Design review of an antibody Fv against a molybdopterin synthase sulfur carrier subunit

The binder covered a patch of strands and loops, together with the neighbouring helices, on the molybdopterin synthase sulfur carrier subunit from Actinomycetes. That surface combined phenylalanines, prolines and alanines with several charged side chains. All structures here were predicted, and every binding outcome was computed from their interfaces rather than measured.

Target: MKTVQTTETAVVTLTVRYFAAAKAAAGTAEEQLEVPAGATIDEALAAARSRHDTEFARVLERCSFLLDEVAVRDKSQVVHEGATLDVLPPFAGG

Starting Fv: VH: QVQLQQSDAELVKPGASVKISCKASGYTLTDYWIHWAKQKPEQGLEWIGYIDSLNGEAKYNEKFKGKATLTADKSSSTAYMQLNSLTSEDSAVYFCKREDSEHWGQGTTLTVSS VL: DIQMTQSPASLSVSVGETVTITCRASENIYRGLAWYQQKQGKSPQLLVYAASRLADGVPSRFSGSGSGTQYSLKINSLQSEDFGSYYCQHEYDAPYTFGGGTRLEIK

Computed backbone of the complex, before any changes:
């Protein structure tokens, strides 16, 4: 029996899809991300930032997001396996 | 209060150039990209391009490459569009807008007439 | 370039009617679509973003829907202030093209 570590960190995989300025900055229409199980949208966005340059990070700061086609109001929401996170231009209603 | 104030209407001769300004107030210009659009009554709206107001990089609709040049001046909080080698096809109303689409300039009417 | 085909080009209707305006994209735009209202002599104003999200302050009688290449703007119980022109625009990939517009006129 192996007990080299007492906790295993499972991962979940999500698809991030980029639009407009985010697509230009990312250099791709979409990508797969692996994050620890229990990761939040904020943590998934941090993982996306770490794979890209400073320009992408600046663009991402002002984007709007959908998780599985539902507007993200709270980035502390946990991402689930197979989720799709859409990264949209900053559309503001005020 | 966020506002994009565009320069006044222009009446110019063919072959001239014009520079339309879009002055931002009520927010920091470098926080958002500025897009530009052209509107002719019979042709509707056309996207010209955007300027990243922080780093000065612009992206253009291929149709407007060589016709339009987008710049931004951080110190005056103003974005600019220069239109070159004007013809009657360039007569239109031109708008700037913030990339979130919530704020548009009031429009600048350009008339190119012999 | 992604083309946006908007219909109808014009529509004459009465206050209280329900109106549907459509936009077809030449390829999938993944709900990266905005709707604008423009009054005569004014700049466009955002109504809907991300295909179905109302911009702040927009009355609930407006709704957007669609996915893939097919999108619609619906105005329930039309009010007198709703007359004007309407445009869609995709913001998926440059150039961010507009639909040809729909002029909504009082009957």
């Amino acid at each position: 029996m192996k007990t080299v570590q007492t906790t295993e960190t499972a991962v979940v995989t999500l698809t991030v899809r980029y639009f407009a300025a985010a697509k230009a900055a990312a250099g791709t229409a979409e990508e797969q991300l692996e994050v620890p199980a229990g990761a939040t949208i904020d943590e998934a966005l941090a993982a996306a930032r770490s794979r890209h340059d400073t320009e992408f990070a600046r663009v991402l700061e002002r984007c709007s997001f959908l998780l599985d086609e539902v507007a993200v109001r709270d980035k502390s929401q946990v991402v689930h396996e197979g989720a799709t996170l859409d990264v949209l231009p900053p559309f503001a209603g005020g | 209060q966020v506002q994009l104030q565009q320069s006044d209407a222009e009446l110019v001769k063919p072959g001239a150039s014009v520079k339309i300004s879009c002055k931002a107030s009520g927010y920091t210009l470098t926080d958002y990209w500025i897009h530009w659009a052209k509107q002719k009554p019979e042709q509707g709206l056309e996207w010209i391009g955007y300027i990243d107001s922080l780093n000065g990089e612009a992206k253009y609709n291929e149709k407007f490459k060589g016709k339009a040049t987008l710049t931004a001046d951080k110190s005056s909080s103003t974005a600019y569009m220069q239109l070159n080698s004007l013809t009657s096809e360039d007569s239109a109303v031109y708008f700037c807008k913030r990339e979130d689409s919530e704020h548009w300039g009031q429009g600048t009417t350009l008339t190119v007439s012999s | 370039d992604i083309q946006m085909t908007q219909s109808p080009a014009s529509l004459s209707v009465s206050v209280g009617e329900t109106v549907t305006i459509t936009c077809r994209a030449s390829e999938n735009i993944y709900r990266g679509l905005a709707w604008y209202q423009q009054k005569q002599g004014k700049s466009p104003q955002l109504l809907v973003y991300a295909a179905s999200r109302l911009a702040d302050g927009v009355p609930s009688r407006f709704s957007g829907s669609g996915s893939g290449t097919q999108y619609s703007l619906k105005i329930n119980s039309l009010q007198s202030e709703d007359f004007g022109s309407y445009y869609c625009q995709h913001e998926y990939d440059a150039p961010y093209t507009f639909g040809g517009g729909t002029r909504l006129e009082i009957k």

Numbering runs sequentially along each chain, and binder residues are marked heavy or light. A script chose the swaps, and each trial was built on and compared with the incumbent, the best design up to that point.

Trial 1. Heavy L54Y + S101F + E102I on the binder: predicted binding went up against the starting design. In CDR-H3, heavy S101 had made no lasting contact, whereas phenylalanine reached target P89 and F91. Heavy Y54 lay against target R58 as leucine had, and heavy I102 only grazed target F91 and A92, where glutamate had rested on A92. The added nonpolar contact was a plausible cause, though no swap was isolated. All three were carried forward.

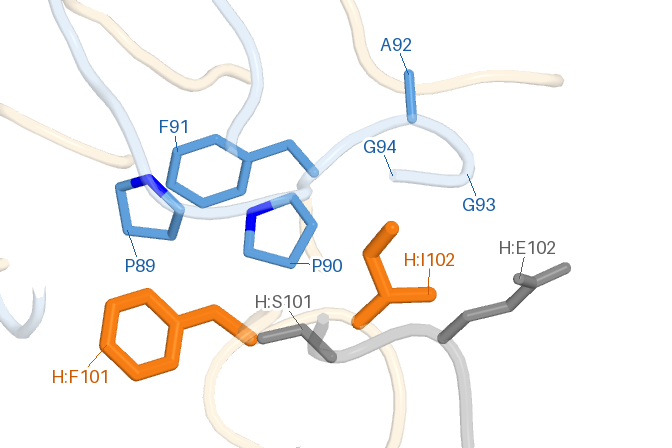
Heavy E102I and S101F are shown near target P89, P90, F91 and A92, with old side chains gray, new ones orange and target residues blue. Dashes in these pictures mark polar contacts in a single prediction; the text follows the consensus of the predictions, so the two can differ.

Trial 2. With heavy Y32W, the binder might well bind the target less avidly, by the prediction. Tyrosine and tryptophan at this CDR-H1 position both lay against target R62 and P90, so the contacts did not explain the loss. The incumbent stayed.

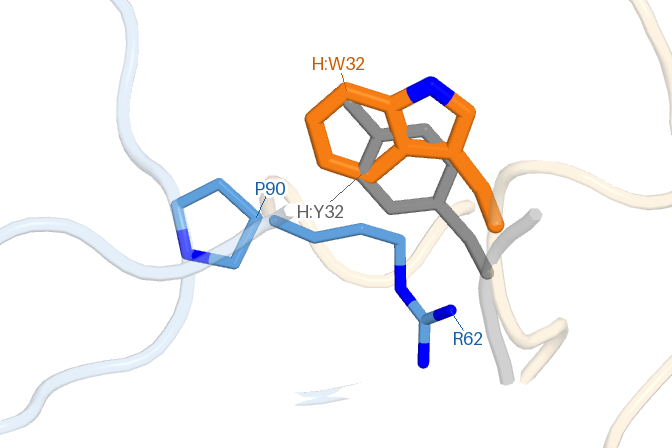
Heavy Y32W is shown with target R62 and P90.

Trial 3. The heavy Y54H + heavy D100I + light E91L variant, modelled with the target, was seemingly a far weaker binder. Heavy Y54 had touched target R58, heavy D100 had touched target P90, and light E91 had made a backbone hydrogen bond with target A20. The variant could not be placed reliably, and no single swap could be blamed. It was dropped.

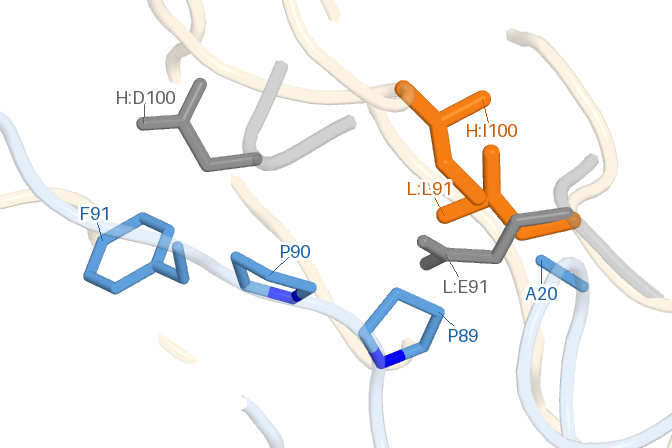
Light E91L and heavy D100I are shown with target A20, P89, P90 and F91.

Trial 4. With heavy Y32V, predicted binding weakened sharply. The tyrosine had spanned target R62 and P90, and with valine the binding arrangement became uncertain. Since tryptophan had also lost ground, the site appeared to suit a ring of about tyrosine's size. The tyrosine was kept.

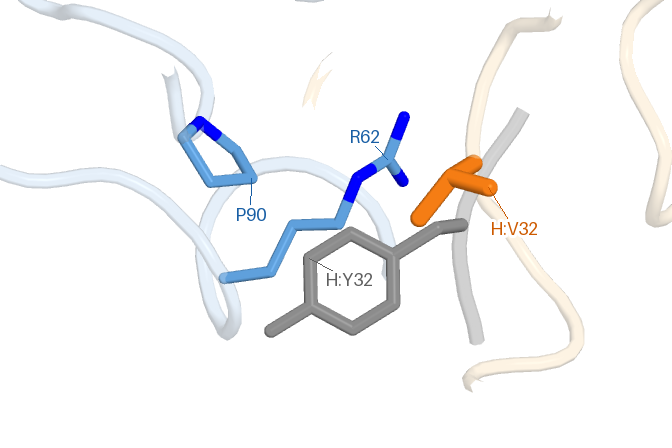
Heavy Y32V is shown beside target R62 and P90.

Trial 5. For this binder, heavy Y50Q was predicted to hinder binding. The CDR-H2 tyrosine had only brushed target A24, and glutamine made no consistent contact. So small a change explained little, although the ring may have supported neighbouring binder residues. The swap was discarded.

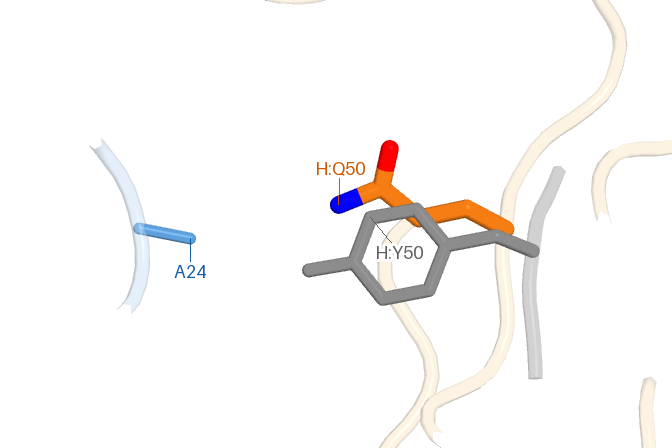
Heavy Y50Q is shown near target A24.

Trial 6. Light Y92K on the binder: predicted binding fell far below the incumbent's. This CDR-L3 tyrosine had rested against target F19, K23 and A29, and the variant had no dependable placement. Lysine removed a broad ring and would have put a positive charge near target K23, either of which could have hurt. The incumbent stood.

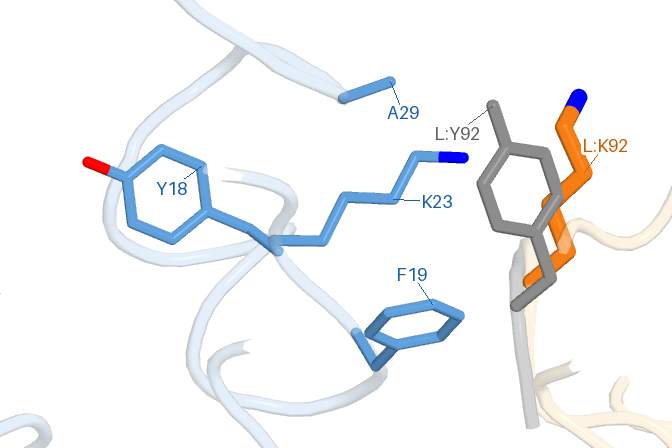
Light Y92K, laid onto the earlier design's pose, is shown with target Y18, F19, K23 and A29.

Trial 7. With heavy Y32V + heavy F101W + light G32E, the modelled binder might well bind far less avidly. Heavy Y32 had met target R62 and P90, heavy F101 had met target P89 and F91, and light G32 had skimmed target F19. No trustworthy complex emerged. Heavy Y32V had done as badly alone, so little could be learned about the other swaps, and none was kept.

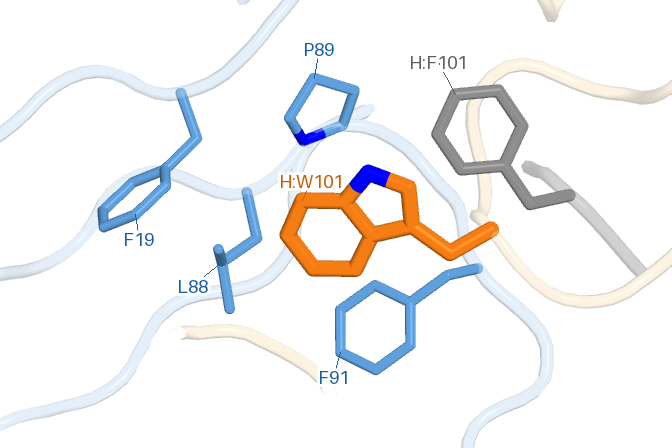
Heavy F101W is shown with target F19, L88, P89 and F91.

Trial 8. The heavy I102Y + light Y49L variant was seemingly a weaker binder when modelled. Heavy Y102 settled against target F91 and A92, which isoleucine had only grazed. At framework position light 49, leucine still touched target F91, and light R53 now did too. However, heavy E99 lost its hydrogen bond to the target A21 backbone, and light Y92 left target A29. The added contacts brought no net benefit, and the pair was dropped.

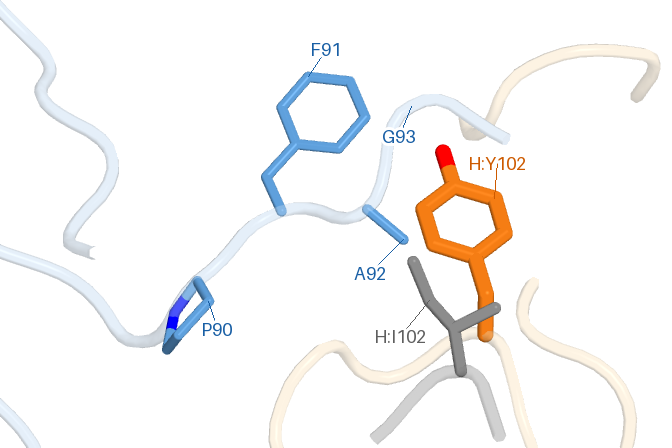
Heavy I102Y is shown with target P90, F91, A92 and G93.

Trial 9. With light Y30D + G32L + E91R, predicted binding weakened greatly. Light Y30 had covered target R17 and F19, light G32 had lain just within reach of F19, and light E91 had bonded to the target A20 backbone. The variant's position was unresolved. Losing a ring while adding bulk and charge around target F19 may have been responsible. The incumbent remained.

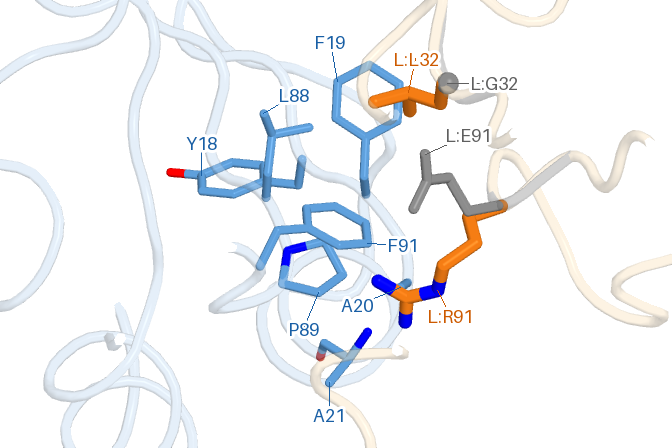
Light E91R and G32L, laid onto the earlier design's pose, are shown with target F19, A20, P89 and F91.

Trial 10. Heavy E99G + light Y96Q was predicted to hinder binding severely. Heavy E99 had touched target A21 and hydrogen-bonded to its backbone, while light Y96 had rested on target A20. The model found no convincing complex. Both swaps took material away from these adjacent alanines, but their effects could not be separated. Neither was retained.

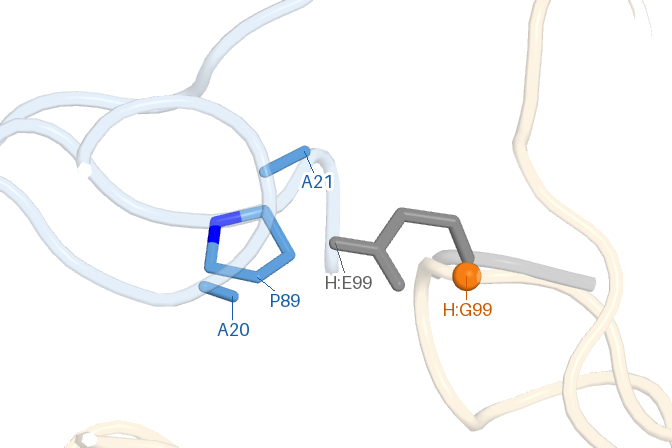
Heavy E99G, laid onto the earlier design's pose, is shown with target A20, A21 and P89.

Trial 11. Light E91F on the binder: predicted binding rose far above the incumbent's. The glutamate had offered only its backbone hydrogen bond with target A20. Phenylalanine kept that bond and nestled against target F19, P89 and F91, a nonpolar cluster that presumably suited a ring better than a carboxylate. Heavy E99 regained contact with target R62 and P90 while losing its bond to A21, and light Y92 left target A29. This single swap made the new incumbent.

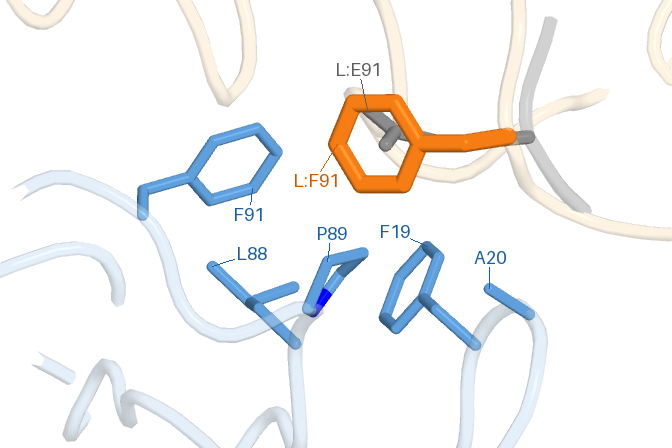
Light E91F is shown with target F19, A20, L88, P89 and F91.

Trial 12. With heavy F101H + light Y30F + light F91L, the binder might well bind much less avidly, as computed. Heavy H101 held target F91 but lost P89, while light F30 kept tyrosine's contacts with target R17 and F19. Light L91 retained the backbone bond and target F91, yet no longer reached target F19 or P89. Heavy E99 also drew back from target R62 and P90. Thinner coverage of the nonpolar cluster was a likely cause, and the swaps were discarded.

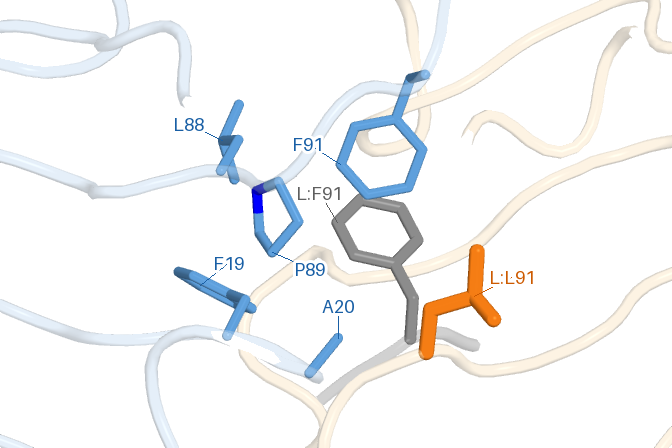
Light F91L is shown with target F19, A20, L88, P89 and F91.

Trial 13. The modelled heavy Y54H + light Y96R variant was seemingly a much weaker binder. Histidine still touched target R58, but arginine only brushed target A20, A21 and P89, where tyrosine had sat against A20. Heavy E99 lost its salt bridge with target R62, which paired with heavy D31 instead, and heavy Y32 lost R62 too. A positive charge may have been ill suited to this nonpolar spot, though it was not tested alone. The incumbent stayed.

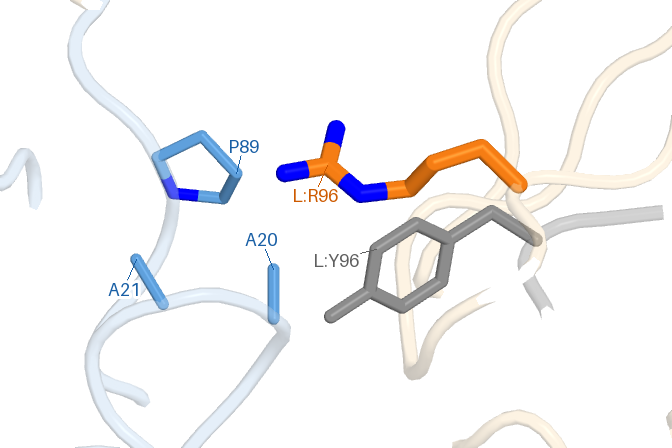
Light Y96R is shown with target A20, A21 and P89.

Trial 14. With heavy D100Y, predicted binding weakened steeply. Aspartate had sat against target P90, and the tyrosine variant could not be positioned with confidence. Rings often stack well on proline, so this site may have lacked room, or CDR-H3 may have needed aspartate to hold its shape. The aspartate was kept.

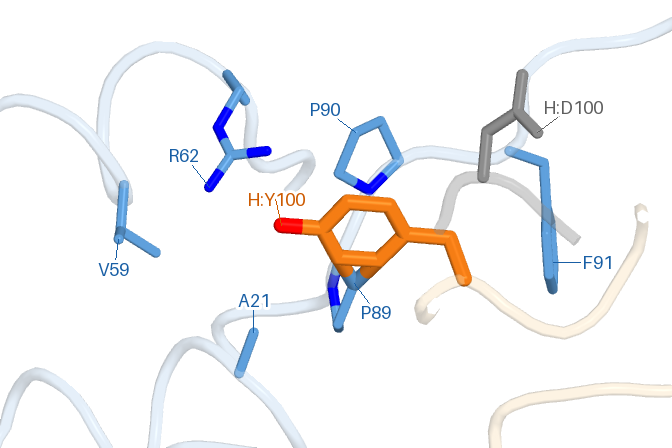
Heavy D100Y is shown with target R62, P89, P90 and F91.

Trial 15. Heavy Y32W + heavy F101L + light Y49H was predicted to hinder binding badly. Heavy W32 kept target R62 and P90, and light H49 kept target F91, but heavy L101 lost target P89 and held only F91. The binder shifted, breaking the salt bridge from heavy E99 to target R62 and parting light F91 from target F19. Heavy Y32W alone had cost less, suggesting that the other swaps added to the damage. All were dropped.

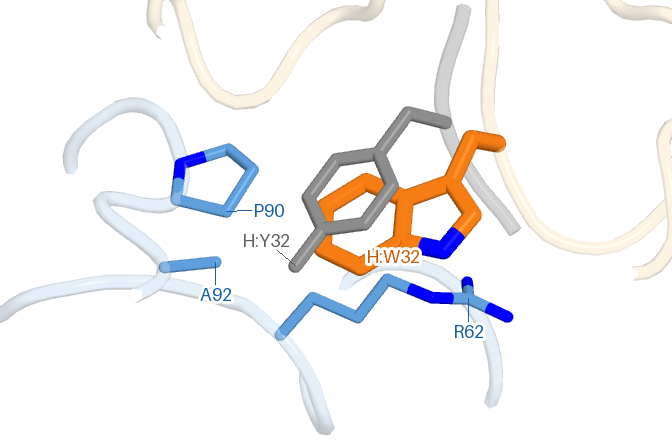
Heavy Y32W is shown with target R62, P90 and A92.

Trial 16. Heavy W33L + light R53F on the binder: predicted binding went up against the incumbent. In CDR-L2, light R53 had touched target A71 while sitting near the like-charged target R73. Phenylalanine removed that pairing, kept A71 and added target L66. Heavy L33 only skimmed target A21 and R62, where tryptophan had pressed against A21 and A24. The light swap offered the readier explanation, but neither was tried alone. Both were carried forward.

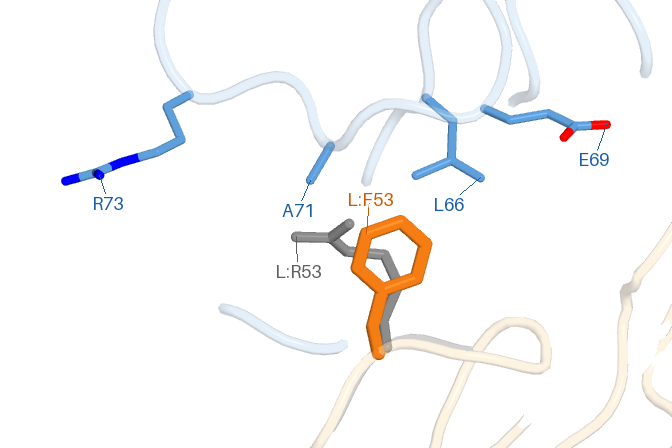
Light R53F is shown with target L66, E69, A71 and R73.

Trial 17. With heavy E99S, the binder might well bind far less avidly, according to the model. Glutamate had lain against target R62 and P90 and formed a salt bridge with R62. Serine had neither its charge nor its reach, and no reliable complex was found. The incumbent stood.

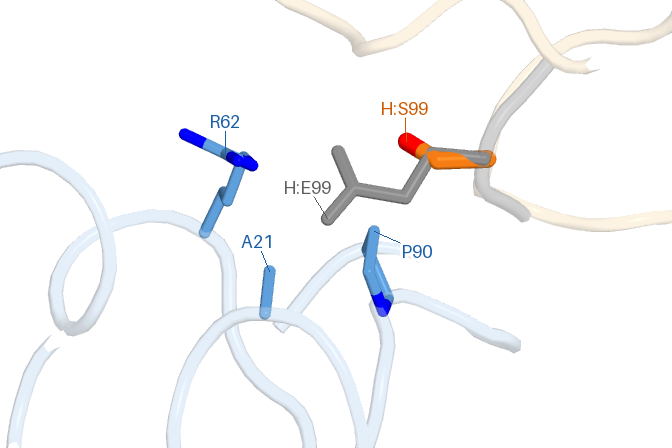
Heavy E99S, laid onto the earlier design's pose, is shown with target A21, R62 and P90.

Trial 18. The heavy E99A variant, modelled with the target, was seemingly a far weaker binder. Alanine could not supply the salt bridge with target R62, and the placement was again uncertain. Polar and nonpolar short side chains had now both lost heavily, pointing to glutamate's charge, length or both. The swap was discarded.

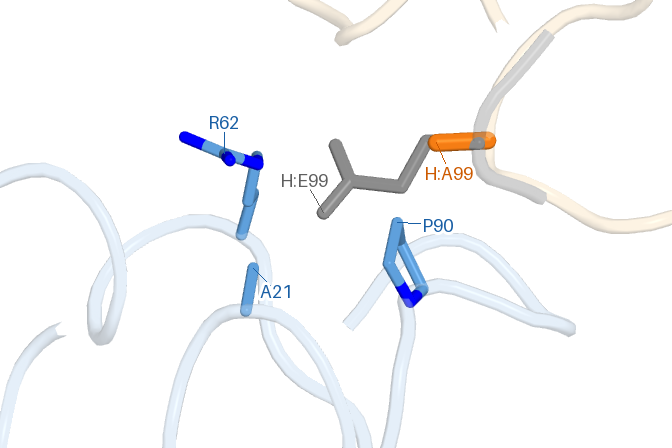
Heavy E99A, laid onto the earlier design's pose, is shown with target A21, R62 and P90.

The best design came from trial 16 and carried heavy W33L + L54Y + S101F + E102I with light R53F + E91F. Its interface was modelled confidently, and its predicted binding was far better than that of the start.

Final Fv: VH: QVQLQQSDAELVKPGASVKISCKASGYTLTDYLIHWAKQKPEQGLEWIGYIDSYNGEAKYNEKFKGKATLTADKSSSTAYMQLNSLTSEDSAVYFCKREDFIHWGQGTTLTVSS VL: DIQMTQSPASLSVSVGETVTITCRASENIYRGLAWYQQKQGKSPQLLVYAASFLADGVPSRFSGSGSGTQYSLKINSLQSEDFGSYYCQHFYDAPYTFGGGTRLEIK

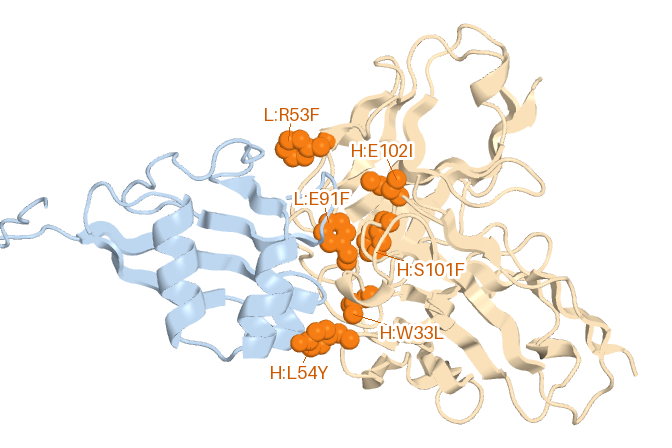
The whole final complex is shown with the target pale blue, the binder pale orange and side chains that differ from the start as orange spheres.

The predictions favored aromatic cover over the target's nonpolar patch. The clearest case was light F91, against target F19 and P89, with its backbone bonded to A20. Light Y30, Y92 and Y96 covered target F19 and A20, and light L46 and Y49 met target F91. Light F53, at target L66 and A71, and heavy Y54, at target R58, were favored only as parts of combined swaps. So was heavy F101, which was not among the final design's firm contacts.

Around target R62 and P90, the predictions favored glutamate at heavy 99, tyrosine at heavy 32 and aspartate at heavy 100, with tyrosine also preferred at heavy 50. Salt bridges from heavy D52, light R31 and light D93 to target R58, E69 and K23, respectively, were present but never tested. The predictions argued against shortening heavy 99, putting valine or tryptophan at heavy 32, putting tyrosine at heavy 100, and bringing positive charge to light 92 or, less certainly, light 91 and 96.